The site on the regulatory protein RecX from Muribaculaceae poses a problem of mixed chemistry. Two helices and a connecting loop expose hydrophobic side chains among charged ones, along with backbone groups that need hydrogen-bond partners if they are buried. The binder is an antibody Fv, with each chain numbered sequentially.

Target sequence: MTKKEFEERTGYTIPEDRYKEIEAMYLEAGEGIDKDAFCKDFKHHSDSVLLYRYYQQSTNLKEKLDDLRAERLETARLLIKEAADIDSATLRNQAIKLLGHKTYLREKIKLGIEFDAYDYELVTEFL

Starting design: VH: EVKLLESGPGLVAPSESLSITCTISGFPLKKYRMSWIRQPPGKGLEWLGVISKDGNTYFNSLFKSRLSITRDNSKSQVFLEMDSLQTDDTAMYYCAKLFFDPDSDYWGQGTSVTVSS VL: EIVMTQSPKFMSTSIGDRVNITCKATQNVGLLLTWYQQKPGQSPQALIFLADSRYTGVPARFTGSGSGTDFTLTINNVKSEDLADYFCLQETYESSTFGSGTKLEIK

Predicted complex (target, then binder):
């Protein structure tokens, strides 16, 4: 969809920089999207609502979320190692905040780091 | 490659003592707790006790008065001693590193101990 | 003192079947439950840790579930190599308790 076409369908006059953002949202929604439906939704909804409506099954959004989850996991694994090396409850609590208790315990086992007494107490806290 | 090997006497007379040595290679023994487990013939697994990396010991209450577990990290060895053996102490005896590995637990192949007059 | 009770004690099944083995604890043991397989003449081998996490190399047809007091090991699409004894293990900082065991036979 061209900028001129978008402006005709919405009745808005849009700066070029703003149209590039709108075009990115439209292209991420994929082929076969109804141009009139998109332009109508644009007039009535925020960028966040548009992204949700048109990207909720998008492989790009899923891939981005998977990448962010992988980065969070790696950060938490580094915190678990350092917490064990310097005996830091603060770094442990940050790792737990990133992963939750079950995933924290699982990753600690997979890293080959023994549970301390606090970790054994966590085993029963979530039922 | 992780290896655990139990070495024991094989045959023990009733009322005598048992000593088993577990020799470890492939991981730093000093960082891990080590467990002892036995299995009587045709029966289930019985946990005997554990020694922490710091040398603290915890035992199954049924055997506590008869058991001793020690470690020598410099030789990569853990030792089980059991007193006053009777015929129902006949079992396969295992040392094990339970948990805290990305791939598996590690068990020795076991050493058979028969208590017979 | 925690007692772990397994059911069934003995099971005979056919290749391709689905098998459920249960462990029940006398008190809440949370998530720290491990499932072991012991093939004839071999040492036990761990399958599942933290109730539902497979160790590396364990086939996906083995699944663990449950928490607290009731735990299940499910074997889907049973194969001839699954002939073994199966045990659960509960662990605390100061003690461990094995389940009573389940012998799985293949018809």
């Amino acid at each position: 969809m061209t900028k001129k076409e978008f402006e005709e369908r919405t009745g808005y006059t849009i700066p070029e920089d703003r149209y590039k953002e709108i075009e990115a949202m439209y292209l991420e929604a994929g082929e076969g999207i109804d141009k009139d439906a998109f332009c109508k939704d644009f007039k009535h909804h925020s960028d966040s609502v548009l992204l949700y409506r048109y990207y909720q099954q998008s492989t790009n959004l899923k891939e981005k979320l998977d990448d962010l989850r992988a980065e969070r996991l790696e950060t938490a694994r580094l915190l678990i190692k350092e917490a064990a090396d310097i005996d830091s409850a603060t770094l442990r609590n940050q790792a737990i905040k990133l992963l939750g208790h079950k995933t924290y315990l699982r990753e600690k086992i997979k890293l080959g780091i023994e549970f301390d007494a606090y970790d054994y107490e966590l085993v029963t806290e979530f039922l | 490659e992780v290896k655990l090997l139990e070495s024991g006497p094989g045959l023990v007379a009733p009322s005598e003592s048992l000593s088993i040595t577990c020799t470890i290679s492939g991981f730093p023994l000093k960082k891990y707790r080590m467990s002892w487990i036995r299995q009587p013939p045709g029966k289930g697994l019985e946990w005997l006790g554990v020694i922490s990396k710091d040398g603290n010991t915890y035992f199954n209450s049924l055997f506590k008065s008869r058991l001793s577990i020690t470690r020598d990290n410099s030789k990569s060895q853990v030792f089980l001693e059991m007193d006053s053996l009777q015929t129902d102490d006949t079992a396969m005896y295992y040392c094990a590193k339970l948990f805290f590995d990305p791939d598996s637990d590690y068990w020795g192949q076991g050493t058979s101990v028969t208590v017979s007059s | 003192e925690i007692v772990m009770t397994q059911s069934p004690k003995f099971m005979s099944t056919s290749i391709g079947d689905r098998v459920n083995i249960t462990c029940k604890a006398t008190q809440n043991v949370g998530l720290l439950l491990t499932w072991y397989q012991q093939k004839p003449g071999q040492s036990p081998q761990a399958l599942i840790f933290l109730a539902d996490s497979r160790y590396t190399g364990v086939p996906a047809r083995f699944t663990g579930s449950g928490s607290g007091t009731d735990f299940t090991l499910t074997i889907n699409n049973v194969k001839s190599e699954d002939l073994a004894d199966y045990f659960c293990l509960q662990e605390t900082y100061e003690s461990s308790t094995f389940g009573s065991g389940t012998k799985l036979e293949i018809k």

All structures and binding changes here are computed predictions, and none is measured. In the starting model, the heavy chain covers the target loop from Gly112 to Phe115, while the light chain lies mainly along the helices. Each round is compared with the baseline, the best design so far.

When introduced into the starting design, heavy Phe100→Val is predicted to impair binding severely. This CDR-H3 ring lies against target Ile109 and the whole Gly112–Phe115 stretch. With valine, the antibody cannot be placed reliably, which suggests that a small branched side chain is a poor substitute for the broad ring.

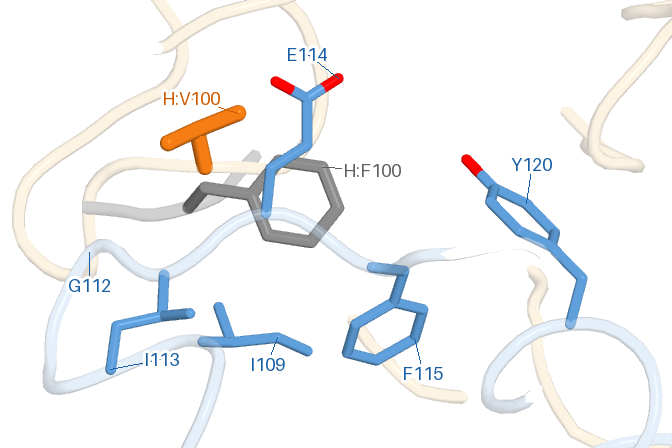
Heavy Phe100→Val, with the old side chain gray, the new one orange, and target Ile109, Gly112–Phe115 and Tyr120 blue. In every panel, a dashed line is a polar contact in that particular model; some don't hold up in repeat predictions, and the text doesn't count them.

With light Tyr93→Ile in place, the target is predicted to be engaged better than by the baseline. In CDR-L3, tyrosine touches target Tyr120, whereas isoleucine meets both Tyr120 and Ala117, plausibly a good match for this small nonpolar patch. The mutation is carried forward.

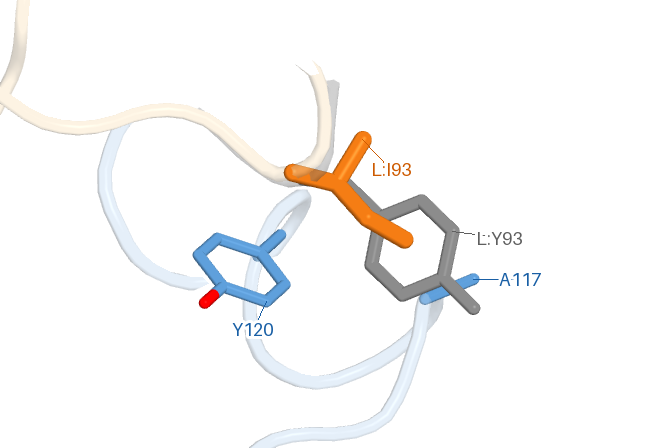
Light Tyr93→Ile beside target Ala117 and Tyr120.

Heavy Ser52→Trp/light Glu91→Asp strengthens predicted binding. The CDR-H2 serine has no lasting contact, while the larger indole reaches target Glu114 and Tyr120. In CDR-L3, aspartate preserves glutamate's hydrogen bond to target Tyr120. Heavy Pro102 loses touch with target Lys110. The added aromatic surface may explain the gain, but neither mutation is tested alone. Both join the baseline.

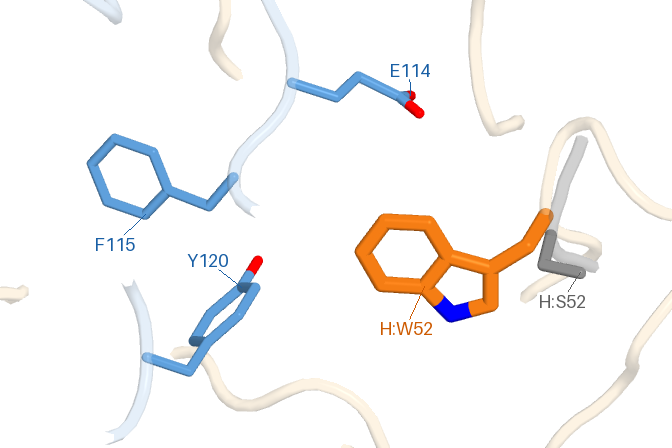
Heavy Ser52→Trp with target Glu114, Phe115 and Tyr120.

Applied to this baseline, heavy Asp101→Glu/light Asp52→Trp is predicted to be highly detrimental. Heavy Asp101, in CDR-H3, forms a main-chain hydrogen bond with target Ile109, and light Asp52, in CDR-L2, forms a salt bridge with target Lys102. The variant has no dependable placement. Tryptophan cannot replace the charge and glutamate may disturb the loop, so either could be responsible.

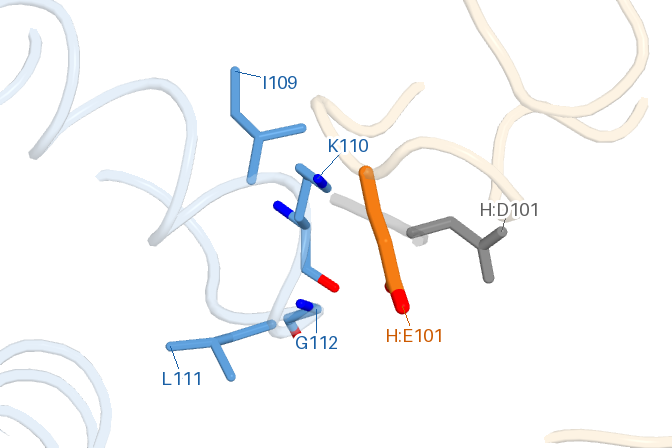
Heavy Asp101→Glu, laid onto the earlier design's pose, near target Ile109–Gly112.

The expectation for heavy Arg33→Ser/Asp101→Glu is much weaker binding. In CDR-H1, Arg33 rests against target Glu114, makes a backbone hydrogen bond to it, and also bonds to target Tyr120. Serine lacks that reach, but the modelled complex is too uncertain to interpret, and the recurring glutamate is also suspect.

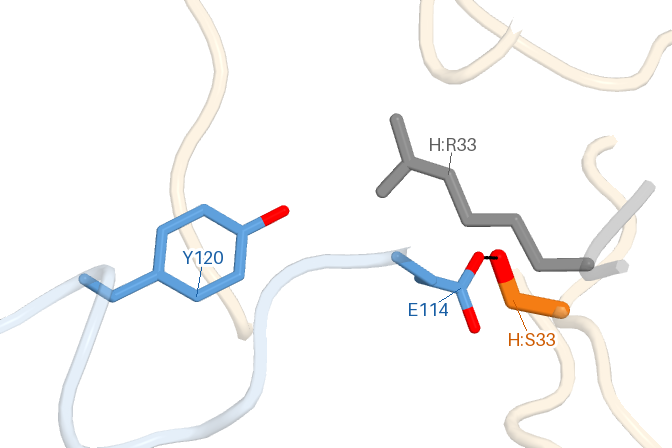
Heavy Arg33→Ser with target Glu114 and Tyr120.

The heavy Phe99→Leu/light Ile93→Tyr variant is predicted to bind more strongly. Leucine in CDR-H3 settles against target Ile109, where phenylalanine has no consistent contact, and the restored tyrosine keeps target Tyr120 but gives up Ala117. Heavy Pro102 regains target Lys110, while heavy Arg33 and light Asp91 lose their hydrogen bonds to target Tyr120. Better seating of CDR-H3 may outweigh those losses, though the gain belongs to the pair. Both mutations are kept.

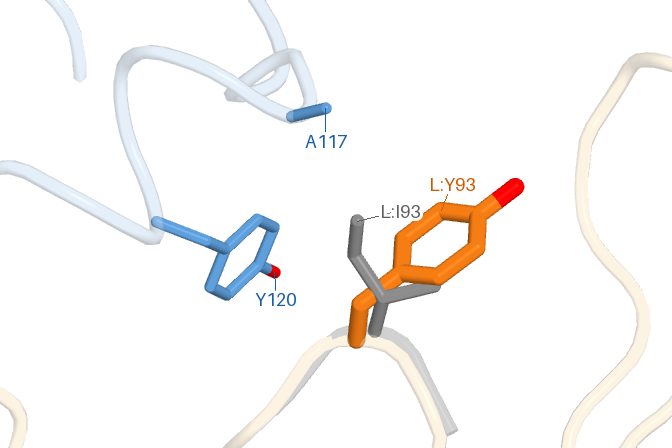
Light Ile93→Tyr beside target Ala117 and Tyr120.

When introduced into this baseline, heavy Phe100→Val/light Ser53→Gly impairs modelled binding. Valine here touches the same target residues as the ring, presumably with less surface, and glycine in CDR-L2 loses serine's contact with target Arg106. Heavy Arg33 gains a salt bridge to target Glu114 and a hydrogen bond to Tyr120, and heavy Leu99 reaches target Phe115, but these apparently do not compensate.

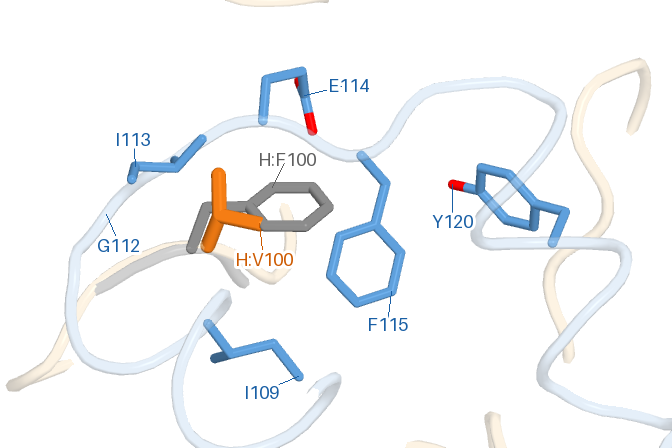
Heavy Phe100→Val with target Ile109, Gly112–Phe115 and Tyr120.

With heavy Tyr32→Asp/Phe100→Leu in place, computed engagement is far worse than for the baseline. Tyr32, in CDR-H1, hydrogen-bonds to the backbone of target Gly112 and leans on Gly112 and Glu114. No reliable complex emerges. The pair takes two rings away from the target loop and may put a negative charge near its Glu114.

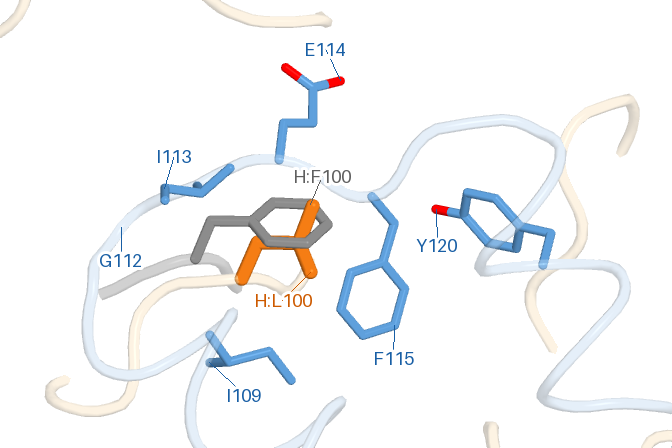
Heavy Phe100→Leu with target Ile109, Gly112–Phe115 and Tyr120.

Light Gly30→Gln weakens predicted binding. This CDR-L1 glycine only grazes target Val123 and Thr124, whereas glutamine lies against both and against Leu127. Neighboring light Leu31 also reaches target Leu127, but loses its main-chain hydrogen bond with Val123. A side chain here seems to shift the loop, at a cost that the extra contact does not repay.

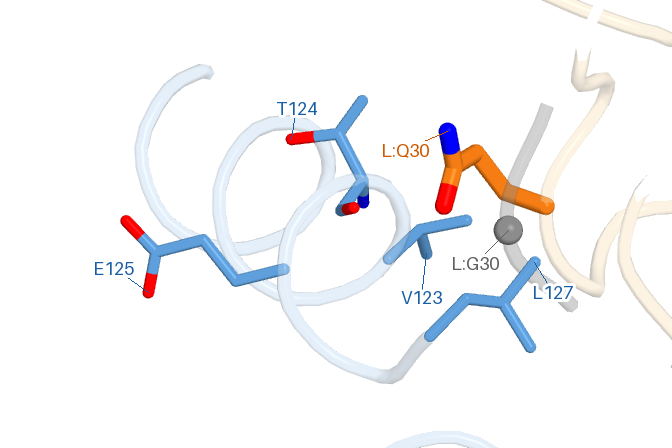
Light Gly30→Gln with target Val123, Thr124, Glu125 and Leu127.

Applied to the baseline, heavy Tyr32→Arg/light Asp52→Tyr is predicted to be strongly detrimental. It removes both the ring beside target Gly112 and the acid paired with target Lys102. The variant finds no convincing arrangement on the target, and the two effects cannot be separated.

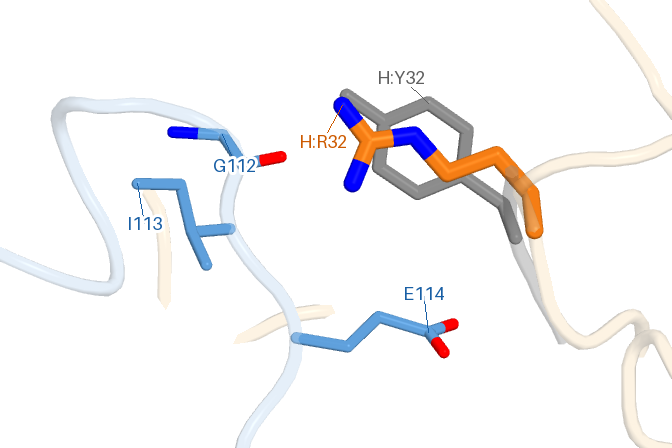
Heavy Tyr32→Arg, laid onto the earlier design's pose, near target Gly112, Ile113 and Glu114.

Heavy Phe100→Glu/light Tyr93→Phe is expected to weaken binding greatly. The light-chain mutation only removes a hydroxyl near target Tyr120, while the heavy-chain one would bring a charge against target Ile109 and Phe115, close to acidic Glu114. The latter is the likelier cause on chemical grounds, but there is no trustworthy structure to confirm it.

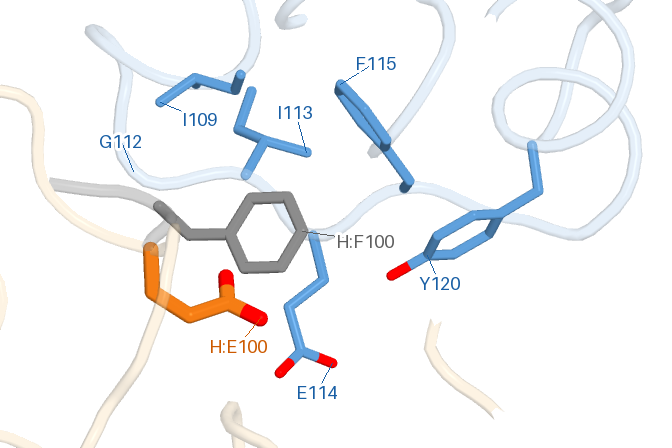
Heavy Phe100→Glu, laid onto the earlier design's pose, near target Ile109, Gly112–Phe115 and Tyr120.

The heavy Asp101→Ser variant is predicted to bind far less strongly. The main-chain hydrogen bond to target Ile109 gives way to a glancing contact. Heavy Leu99 and Phe100 both lose target Ile109, and Phe100 also loses Gly112. New polar links from heavy Arg33, heavy Lys97 and light Ser53 to target Tyr120, Glu114 and Arg106, respectively, do not rescue it. Although aspartate bonds through its backbone, its side chain may hold CDR-H3 in shape, which would also fit both glutamate rounds.

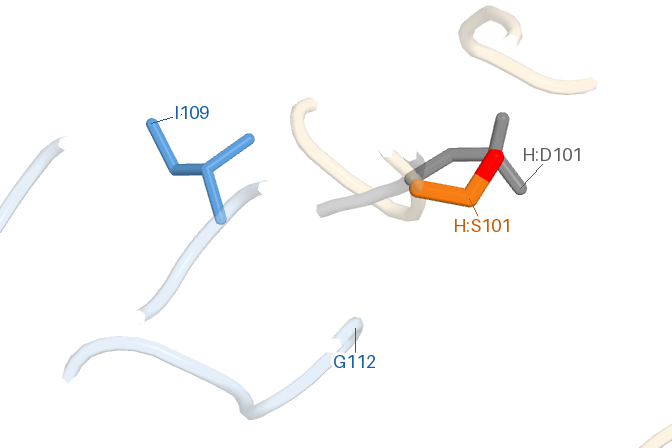
Heavy Asp101→Ser with target Ile109 and Gly112.

When introduced together, heavy Leu99→Val/light Gly30→Phe sharply impairs predicted binding. Valine shortens the side chain that meets target Ile109, and phenylalanine adds bulk beside target Val123 and Thr124. Crowding there would agree with the glutamine result, but the placement is too doubtful to say.

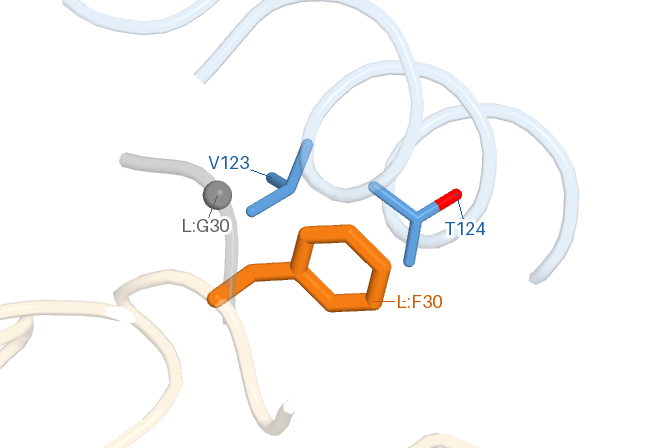
Light Gly30→Phe beside target Val123 and Thr124.

With heavy Trp52→Ser/Phe100→Ser in place, modelled engagement is far worse than for the baseline. Heavy position 52 loses target Glu114 and Tyr120, and position 100 merely brushes target Ile109 and Gly112. The main-chain bonds to target Ile109 and Val123 disappear, as does light Phe49's contact with target Lys110. Binder leucines pick up target Phe115 and Leu127, suggesting a shifted interface.

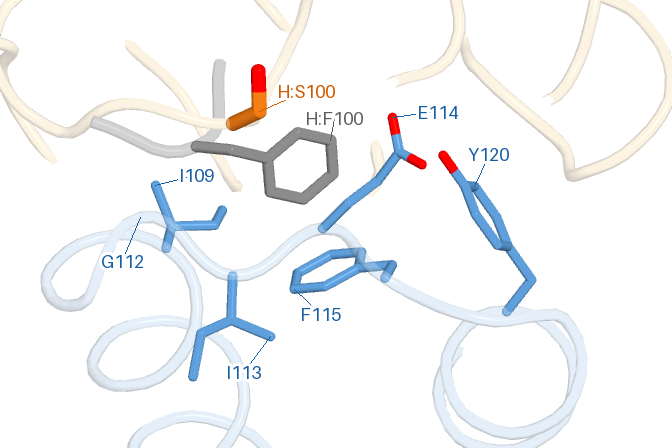
Heavy Phe100→Ser with target Ile109, Gly112–Phe115 and Tyr120.

Light Val29→Arg leaves predicted binding about unchanged. This CDR-L1 valine only skims target Val123 and Thr124, and arginine skims Thr124 alone, so neither appears to contribute much directly. The baseline keeps valine.

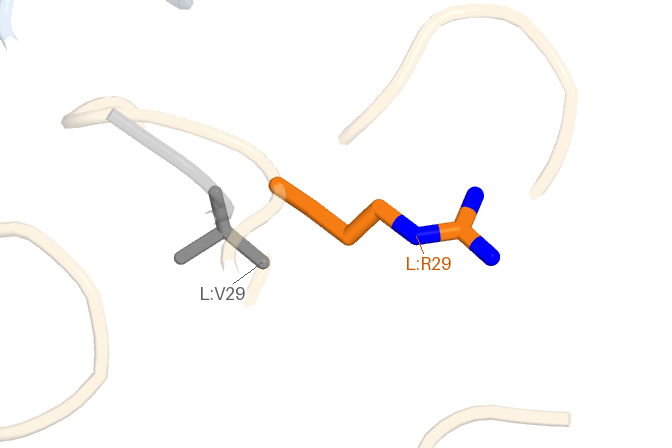
Light Val29→Arg, with no target residue close enough to be drawn.

The best design overall carries heavy Ser52→Trp/heavy Phe99→Leu/light Glu91→Asp, with light position 93 back at tyrosine. Its interface is confidently modelled, and its predicted binding is far better than that of the starting design.

Final design: VH: EVKLLESGPGLVAPSESLSITCTISGFPLKKYRMSWIRQPPGKGLEWLGVIWKDGNTYFNSLFKSRLSITRDNSKSQVFLEMDSLQTDDTAMYYCAKLLFDPDSDYWGQGTSVTVSS VL: EIVMTQSPKFMSTSIGDRVNITCKATQNVGLLLTWYQQKPGQSPQALIFLADSRYTGVPARFTGSGSGTDFTLTINNVKSEDLADYFCLQDTYESSTFGSGTKLEIK

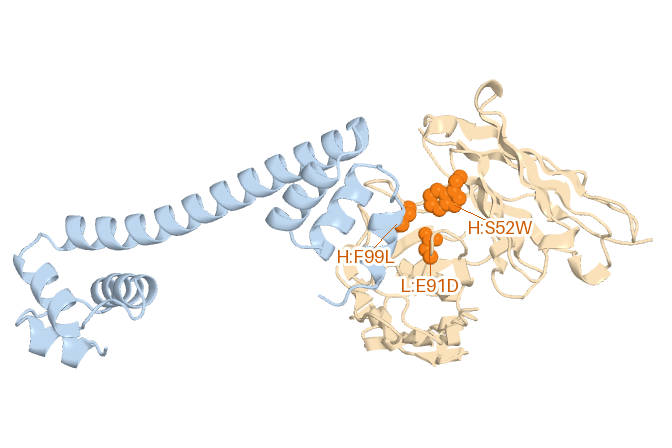
The final complex, with the target pale blue, the binder pale orange, and side chains that differ from the start as orange spheres.

The predictions favor a binder that covers target Ile109 and the Gly112–Phe115 loop with CDR-H3. The clearest preferences are the broad ring of heavy Phe100 and an aspartate at heavy 101, each supported by a single mutation. Leucine at heavy 99 and tryptophan at heavy 52 extend the nonpolar contact, although each arrives with a partner mutation. Aromatic heavy Tyr32, long, polar heavy Arg33 and acidic light Asp52 look worth keeping, also on paired evidence only.

Near the target helix bearing Tyr120 and Val123, the predictions favor glycine at light 30 and an intact backbone bond from light Leu31. Light 93 accommodates tyrosine or isoleucine, with isoleucine ahead in the only direct comparison. The changes to avoid are a smaller or charged side chain at heavy 100, replacement of heavy Asp101, bulk at light 30, and new contacts that come at the expense of the main-chain bonds to target Ile109 and Val123.